The target is a carbonic anhydrase from the fungal group leotiomyceta, and the sequence used may be just one domain of it. The site lies at its N-terminal end, along a short loop and the helix that follows.

Target sequence: MTHGNPDVFDLALAQNKSWAYRTAAEDPNLFPSLASGQKPEILWIGCADSRIPETTVLGLKPGDIFVHRNIANILHPGDVNAQSVIEYAVVYLQVKHVVICGHTSCGGVNAALGNKKLGVIDTWLHPLRSLRMQHNKDLRDLSQPEAALKLVELNVRKGVQVLKENPAIIDAVRERGLQLHGIVYQVANGELKELDTSDSPEDEADRKAAFQLEP

Starting minibinder, 65 residues: GMTKKELIRKFFDLADEALKKFFKNKEKMERVEYYMEEFFKNVKAGSSKDVYKEIIDLMEELLNE

Co-folded model of the target and the binder:
């Protein structure tokens, strides 16, 4: 402990010692096993929002899940950060599931439904504003809460579509049955809801024609 | 009586309670951390249940101060 008054960070470090000791005492093989490597079966792509820590809300342990988080769970095909995480999880760790998780009461979605300039945040939110523009007929007559929920779902569906266009994912789906999921976390009650992200056969064929690549 | 697994759970439940209760009391926080370290050393050493119970008693005494 430091000299002087402890703050929330000092408490967090003390709680970490308690957790690490308890965890090792209850399962002495856990940390040595993790030190030799990781074998997660799920890649999670979610929002940085403090209310949605995936490991907590899924009841998981260290090693169970591979994770990427960003503001508003936006997945852009040109984002090297997110795409590097996807490549590592899908090609090298060979996860069995990839999940895009959006959430209700999303600050980024709410900002994208407004027109206030936000500076560099506008560059990050650009895909959300593009979705708003593309779906204007569906959104313009909705109440703000209804429009926000719809845009949350559109963003998750867009993320799943970006995954389906990724050549490594196309290969993994074909060769080993990798599964993709779009879900929404409901902040008000802590529950997850899975969206139907299935495609028509025509859309699937068109996507494979454009995105299935050769060595 | 209690198994070693049950005593481990009991000790760390008490430790977590003490951390939250004594968060802003430097002297008591140092004692909580000391008991946690001593308890874990004894778990690694394979010490008897009686040793676990002794350290549990010390933590319970601290919580009642």
């Amino acid at each position: 402990m430091t000299h002087g008054n402890p703050d929330v960070f000092d408490l967090a470090l003390a709680q970490n010692k308690s957790w690490a000791y308890r965890t090792a005492a209850e399962d002495p093989n856990l940390f040595p096993s993790l030190a030799s490597g990781q074998k997660p079966e799920i890649l999670w792509i979610g929002c940085a929002d403090s209310r949605i820590p995936e490991t907590t809300v899924l009841g998981l342990k260290p090693g169970d899940i591979f994770v990427h988080r960003n503001i508003a769970n936006i997945l852009h095909p040109g984002d090297v950060n997110a795409q590097s995480v996807i490549e590592y999880a899908v090609v090298y760790l060979q996860v069995k599931h990839v999940v895009i998780c959006g959430h209700t009461s999303c600050g980024g979605v709410n900002a994208a439904l407004g027109n206030k300039k936000l500076g560099v945040i506008d560059t990050w939110l650009h895909p959300l504003r593009s979705l708003r523009m593309q779906h204007n007929k569906d959104l313009r007559d909705l109440s703000q809460p209804e429009a926000a929920l719809k845009l949350v779902e559109l963003n998750v569906r867009k993320g799943v579509q970006v995954l389906k266009e990724n050549p490594a994912i196309i290969d993994a789906v074909r060769e080993r049955g990798l599964q993709l999921h779009g879900i929404v976390y409901q902040v008000a009650n802590g529950e997850l809801k899975e969206l139907d992200t299935s495609d028509s056969p025509e859309d699937e064929a068109d996507r494979k024609a454009a995105f299935q690549l050769e060595p | 009586g209690m198994t070693k697994k049950e005593l481990i759970r009991k000790f760390f439940d008490l430790a977590d309670e003490a951390l939250k209760k004594f968060f802003k009391n430097k002297e008591k926080m140092e004692r909580v951390e000391y008991y946690m370290e001593e308890f874990f050393k004894n778990v690694k050493a394979g010490s008897s249940k009686d040793v676990y119970k002794e350290i549990i008693d010390l933590m319970e005494e601290l919580l009642n101060e």

At the outset, the binder lays its first two helices against the target helix. Binder Phe12, Met36 and Phe40 gather around target Tyr21, while binder Asp13 and Asp16 form salt bridges with target Arg22. Each step makes replacements in the reference, meaning the best design so far. All structures and outcomes here are computed, so experiments might tell a different story.

## Step 1: positions 23 and 32

Changing phenylalanine 23 to tyrosine and valine 32 to isoleucine gives higher predicted affinity. From the loop after the binder's first helix, Phe23 rests against target Pro6, Asp7 and Leu11, and Tyr23 keeps Asp7 and Leu11. Position 32, in the second helix, makes no lasting target contact with either side chain. A hydroxyl may suit the polar surroundings of Asp7, or isoleucine may steady the binder's helix, but the effects cannot be separated. Both replacements enter the reference.

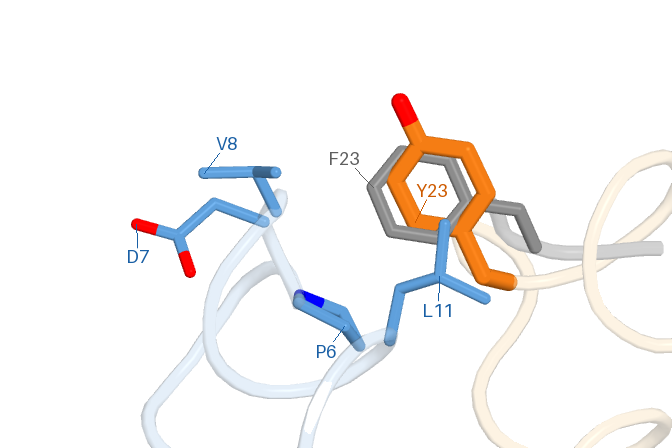
Phenylalanine 23 to tyrosine, with the old side chain gray, the new one orange, and target Pro6, Asp7, Val8 and Leu11 blue. In every panel, a dashed line is a polar contact in that particular model; the text goes by what most predictions agree on, which may be fewer bonds.

## Step 2: position 40

Phenylalanine 40 to tyrosine leaves predicted affinity about the same. Either ring, projecting from the second helix, covers target Tyr21, Ala24 and Ala25, so the hydroxyl seems to be tolerated without adding much. The reference keeps Phe40.

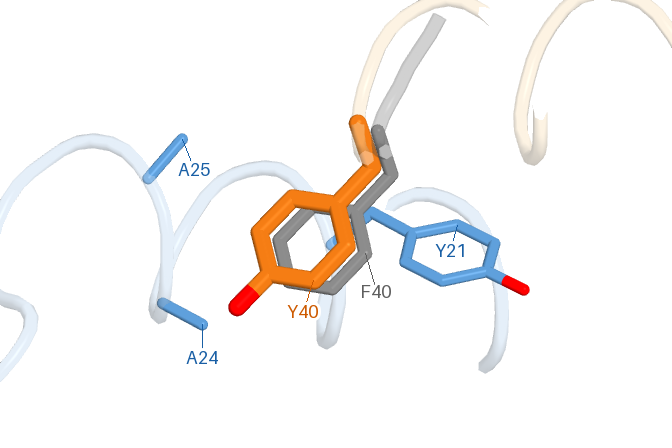
Phenylalanine 40 to tyrosine, beside target Tyr21, Ala24 and Ala25.

## Step 3: positions 29 and 40

With methionine 29 to phenylalanine and phenylalanine 40 to tyrosine, predicted affinity is higher. Met29, in the binder's second helix, only grazes target Asp10 and Ala14, whereas Phe29 settles against both and reaches Pro6. Binder Tyr40 keeps target Tyr21 and Ala24 but leaves Ala25, and binder Glu37 gains a salt bridge to target Lys17. Since Tyr40 alone made little difference, the likely source is Phe29, whose rigid ring may fill the space better, though the two could cooperate. Both are carried forward.

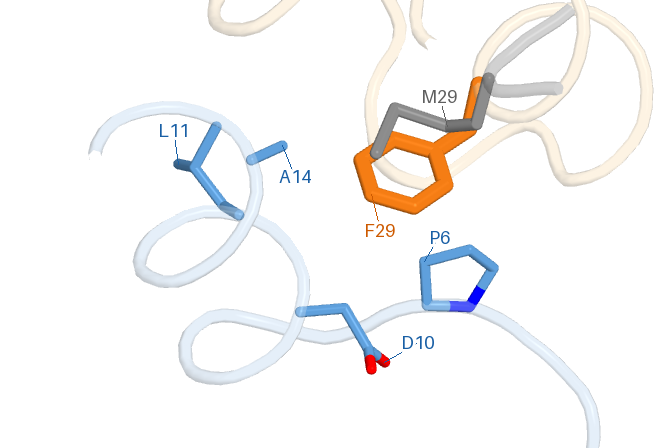
Methionine 29 to phenylalanine, with target Pro6, Asp10, Leu11 and Ala14.

## Step 4: positions 8 and 19

Predicted affinity is much lower after changing isoleucine 8 to aspartate and leucine 19 to serine. In the reference's first helix, Ile8 covers target Ala25, and Leu19 lies against target Ala14 and Gln15. The variant cannot be placed reliably on the target, so its contacts are unknown. Losing hydrophobic cover over both alanines is a plausible cause, and the pair is discarded.

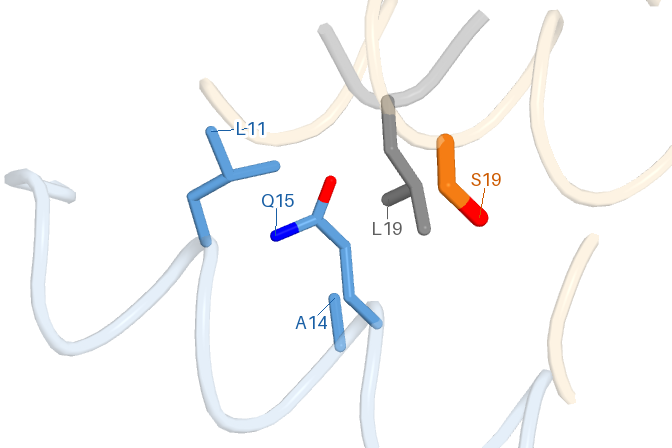
Leucine 19 to serine, with target Leu11, Ala14 and Gln15.

## Step 5: positions 12 and 19

Phenylalanine 12 to tyrosine, together with leucine 19 to glutamine, sends predicted affinity far lower. Binder Phe12 ordinarily nestles among target Ser18, Tyr21 and Arg22, with binder Leu19 over target Ala14 and Gln15, but no trustworthy arrangement emerges for this variant. Both replacements bring polar groups that may be costly to bury, and either could be responsible. Neither is kept.

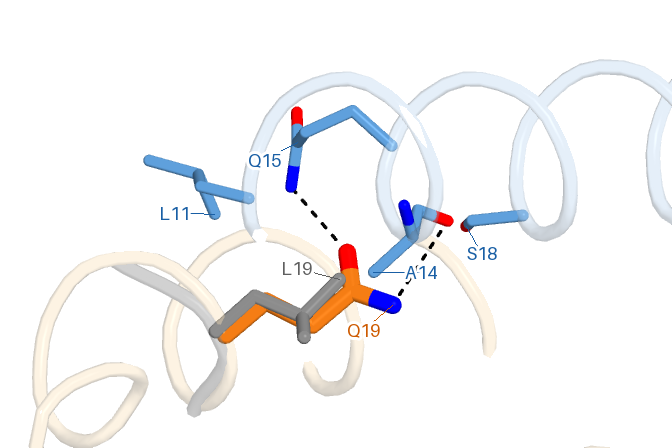
Leucine 19 to glutamine, with target Leu11, Ala14, Gln15 and Ser18.

## Step 6: positions 33 and 49

Glutamate 33 to leucine and lysine 49 to leucine make little difference to predicted affinity. In the second helix, position 33 trades a salt bridge with target Lys17 for nonpolar contact with target Ala14, and binder Met36 now meets Lys17. Position 49, in the third helix, has no stable target contact before or after. The trade may be roughly even, and the reference stands.

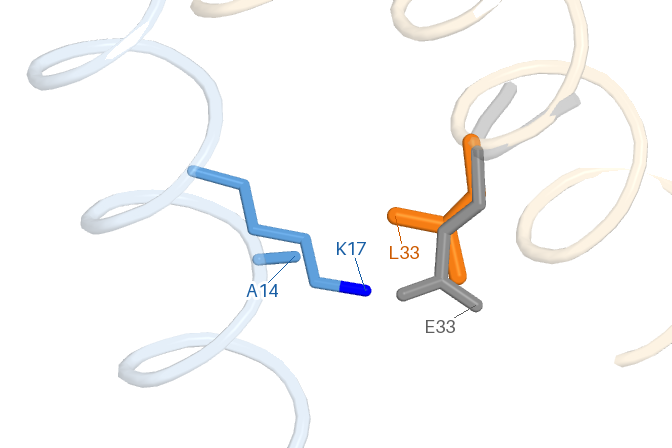
Glutamate 33 to leucine, next to target Ala14 and Lys17.

## Step 7: positions 9 and 29

Changing arginine 9 to proline and phenylalanine 29 to glutamine yields much lower predicted affinity. Gln29 gives up the ring's hold on target Pro6, Asp10 and Ala14. Position 9 only skims target Arg22 and Glu26 either way, but proline may distort the binder's first helix. Contacts along that helix do shift: Ile8 gains target Glu26, while Phe12 loses target Ser18 and Leu19 loses target Gln15. Either replacement could be harmful, and both are dropped.

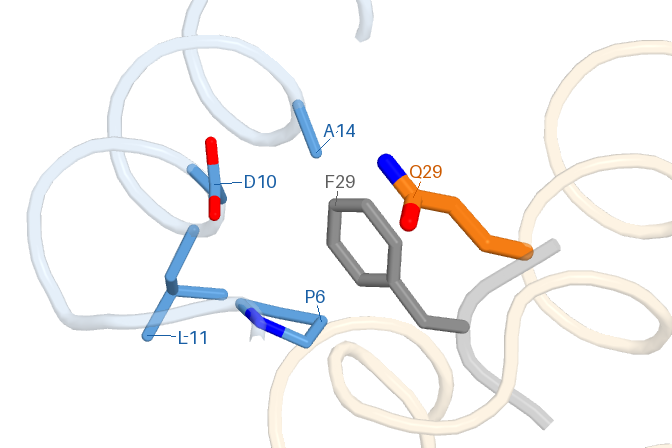
Phenylalanine 29 to glutamine, with target Pro6, Asp10, Leu11 and Ala14.

## Step 8: position 5

Predicted affinity is essentially unchanged by lysine 5 to glutamate. This first-helix position has no persistent target contact with either charge, which probably explains the indifference. Binder Met36 loses touch with target Tyr21 at no evident cost. The reference retains Lys5.

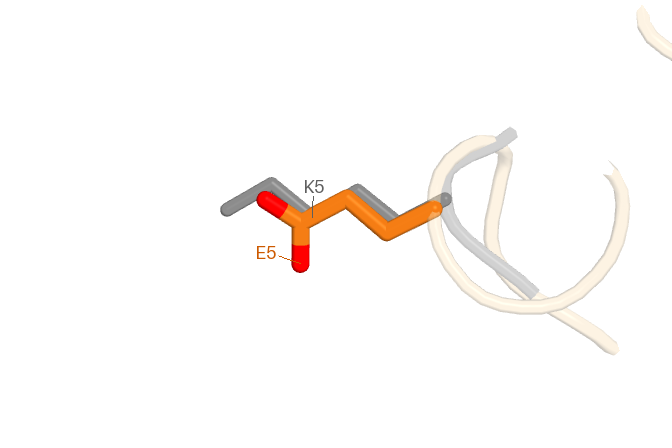
Lysine 5 to glutamate, with no target residue near enough to be drawn.

## Step 9: position 22

Phenylalanine 22 to histidine brings higher predicted affinity. Neither side chain, at the end of the first helix, engages the target steadily, but the neighbouring binder Tyr23 now reaches target Pro6. The benefit may be indirect, through the way the binder's loop sits, although the contacts do not establish that. His22 joins the reference.

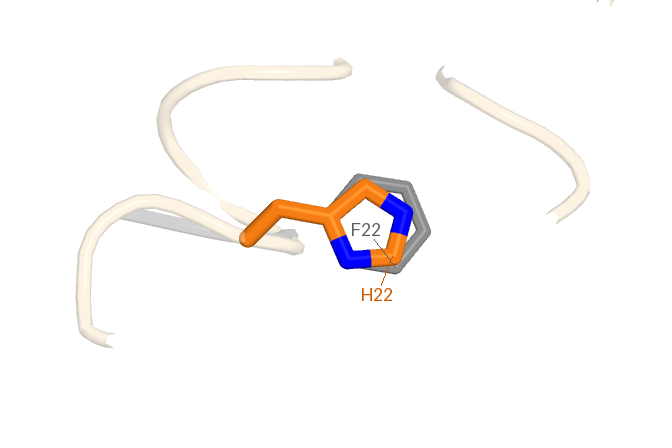
Phenylalanine 22 to histidine, with no target residue within drawing range.

## Step 10: position 23

After tyrosine 23 to serine, predicted affinity is far lower. The tyrosine spans target Pro6, Asp7 and Leu11, while serine reaches only Leu11. A new contact between binder Phe29 and target Leu11 does not compensate. Because this replacement comes alone, it is good evidence that position 23 matters, probably because a ring can reach the target's loop. Tyr23 stays.

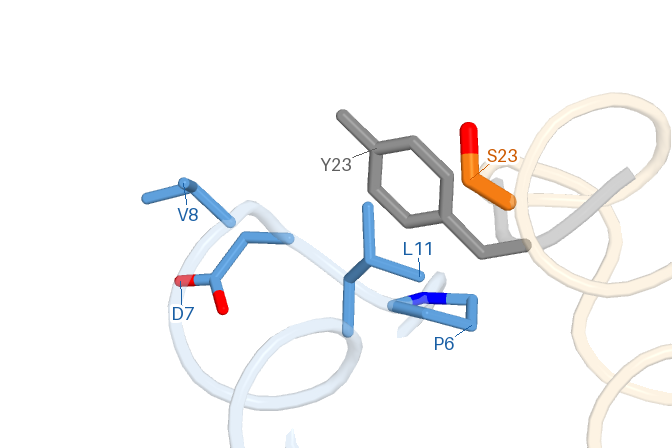
Tyrosine 23 to serine, beside target Pro6, Asp7, Val8 and Leu11.

## Step 11: positions 20 and 37

Pairing lysine 20 to tyrosine with glutamate 37 to isoleucine makes predicted affinity much lower. Position 20, in the first helix, merely brushes target Leu11 and Gln15 in both designs. Binder Glu37 pairs with target Lys17 and leans on Tyr21, whereas Ile37 loses the salt bridge and scarcely reaches that ring. Binder Met36 picks up contact with Lys17. The loss at 37 is the more visible explanation, but Tyr20 cannot be cleared, and neither is adopted.

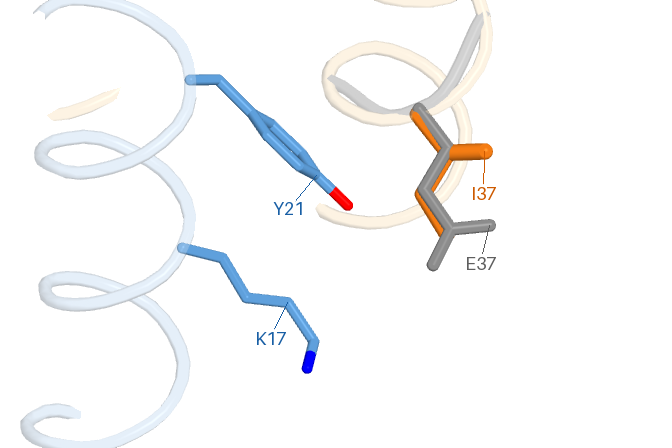
Glutamate 37 to isoleucine, with target Lys17 and Tyr21.

## Step 12: positions 24 and 33

Lysine 24 to arginine and glutamate 33 to leucine leave predicted affinity roughly level. Binder loop position 24 stays at the fringe of target Asn5 and Pro6. Leu33 again exchanges the bridge to target Lys17 for contact with Ala14, and binder Met36 meets Lys17. Target Arg22 loses its salt bridge with binder Asp16 and its backbone hydrogen bond with binder Phe12, and now has the like-charged binder Arg9 nearby. The contacts do not explain why this costs so little. The reference is unchanged.

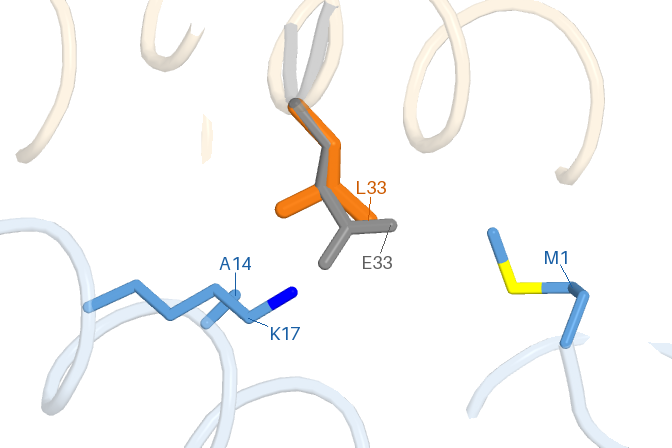
Glutamate 33 to leucine, with target Met1, Ala14 and Lys17.

## Step 13: positions 23 and 40

With tyrosine 23 to lysine and tyrosine 40 to serine, predicted affinity is far lower. Lys23 holds target Leu11 but loses Pro6 and Asp7, and Ser40 holds target Tyr21 but loses Ala24. Binder Phe29 gains target Leu11 and binder Glu33 gains target Ala14, apparently too little to offset removing a ring at each end of the interface. Both tyrosines remain in the reference.

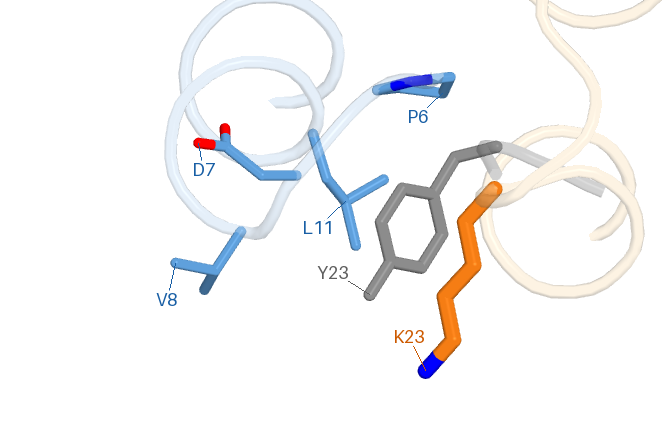
Tyrosine 23 to lysine, near target Pro6, Asp7, Val8 and Leu11.

## Step 14: positions 29 and 40

Phenylalanine 29 to tryptophan and tyrosine 40 to isoleucine result in much lower predicted affinity. The modelled placement is too uncertain to say what becomes of Phe29's contacts with target Pro6, Asp10 and Ala14, or Tyr40's with target Tyr21 and Ala24. Tryptophan may be too bulky, or branched isoleucine a poor substitute for a flat ring. Both are set aside.

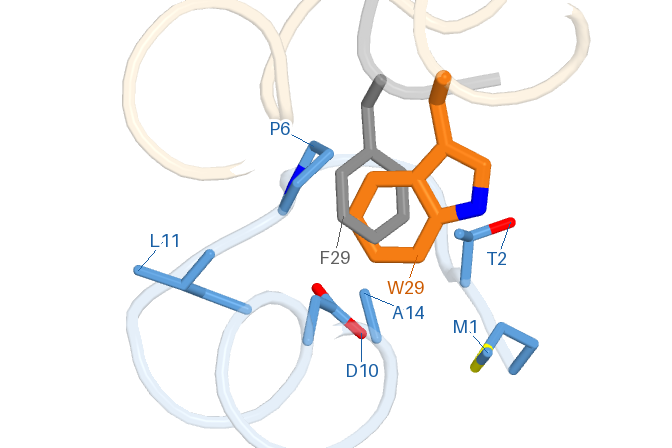
Phenylalanine 29 to tryptophan, with target residues including Pro6, Asp10, Leu11 and Ala14.

## Step 15: positions 29 and 40

Changing phenylalanine 29 to methionine and tyrosine 40 to phenylalanine gives lower predicted affinity. Binder Met29 touches target Met1 instead of Pro6, Asp10 and Ala14, and binder Tyr23 also loses Pro6. Binder Phe40 regains target Ala25. This reverses step 3 and, given the similar showing of the two rings in step 2, again points to Phe29. The reference keeps Phe29 and Tyr40.

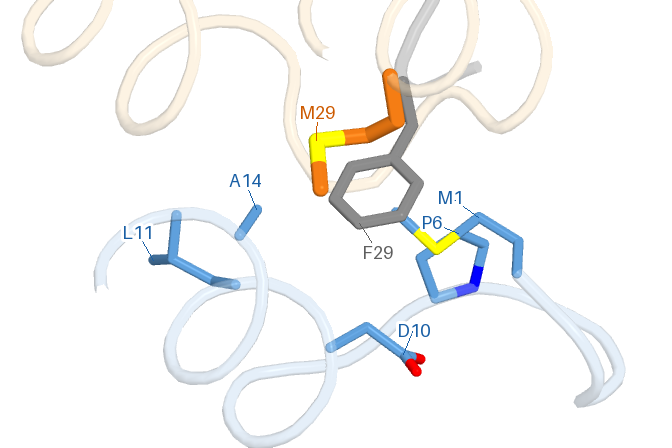
Phenylalanine 29 to methionine, with target Met1, Pro6, Asp10, Leu11 and Ala14.

## The resulting design

The best design is the reference from step 9, which differs from the start by His22, Tyr23, Phe29, Ile32 and Tyr40. Its predicted affinity is much higher than the starting design's, and its interface is modelled with confidence.

Final sequence: GMTKKELIRKFFDLADEALKKHYKNKEKFERIEYYMEEFYKNVKAGSSKDVYKEIIDLMEELLNE

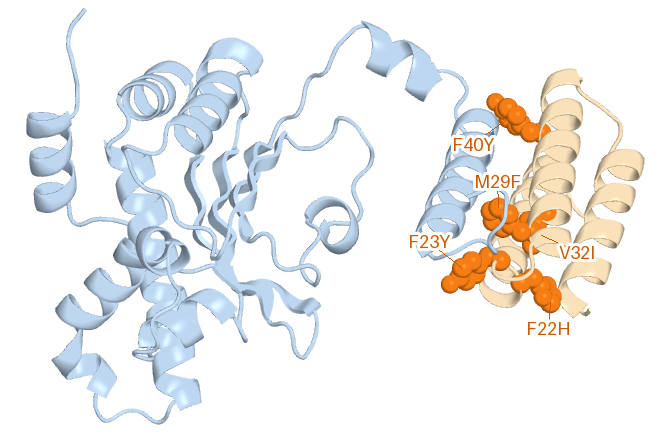
The whole final complex, with the target pale blue, the binder pale orange and the side chains that differ from the start as orange spheres.

## What this target wants

The predictions favor aromatic rings where the target's loop meets its helix: tyrosine at binder position 23 over target Pro6, Asp7 and Leu11, and phenylalanine at 29 over target Pro6, Asp10 and Ala14. Histidine at 22 helps, perhaps indirectly. Along the target helix, they favor a largely hydrophobic binder face, with Leu19 on target Ala14, Ile8 and Val43 on target Ala25, and Phe12, Met36 and either tyrosine or phenylalanine at 40 around target Tyr21.

Acidic binder residues border that face, with Asp13 and Asp16 facing target Arg22, and Glu33 and Glu37 facing target Lys17. Glu33 appears exchangeable for leucine, while Glu37 looks worth keeping. The aspartates, Met36 and Val43 are never replaced, so their roles rest on contacts alone.

The clearest thing to avoid is shrinking position 23 to serine. From paired replacements, where blame is less certain, the predictions also disfavor polar residues at 8 and 19, proline within the first helix, lysine at 23, methionine, glutamine or tryptophan at 29, and loss of the ring at 40.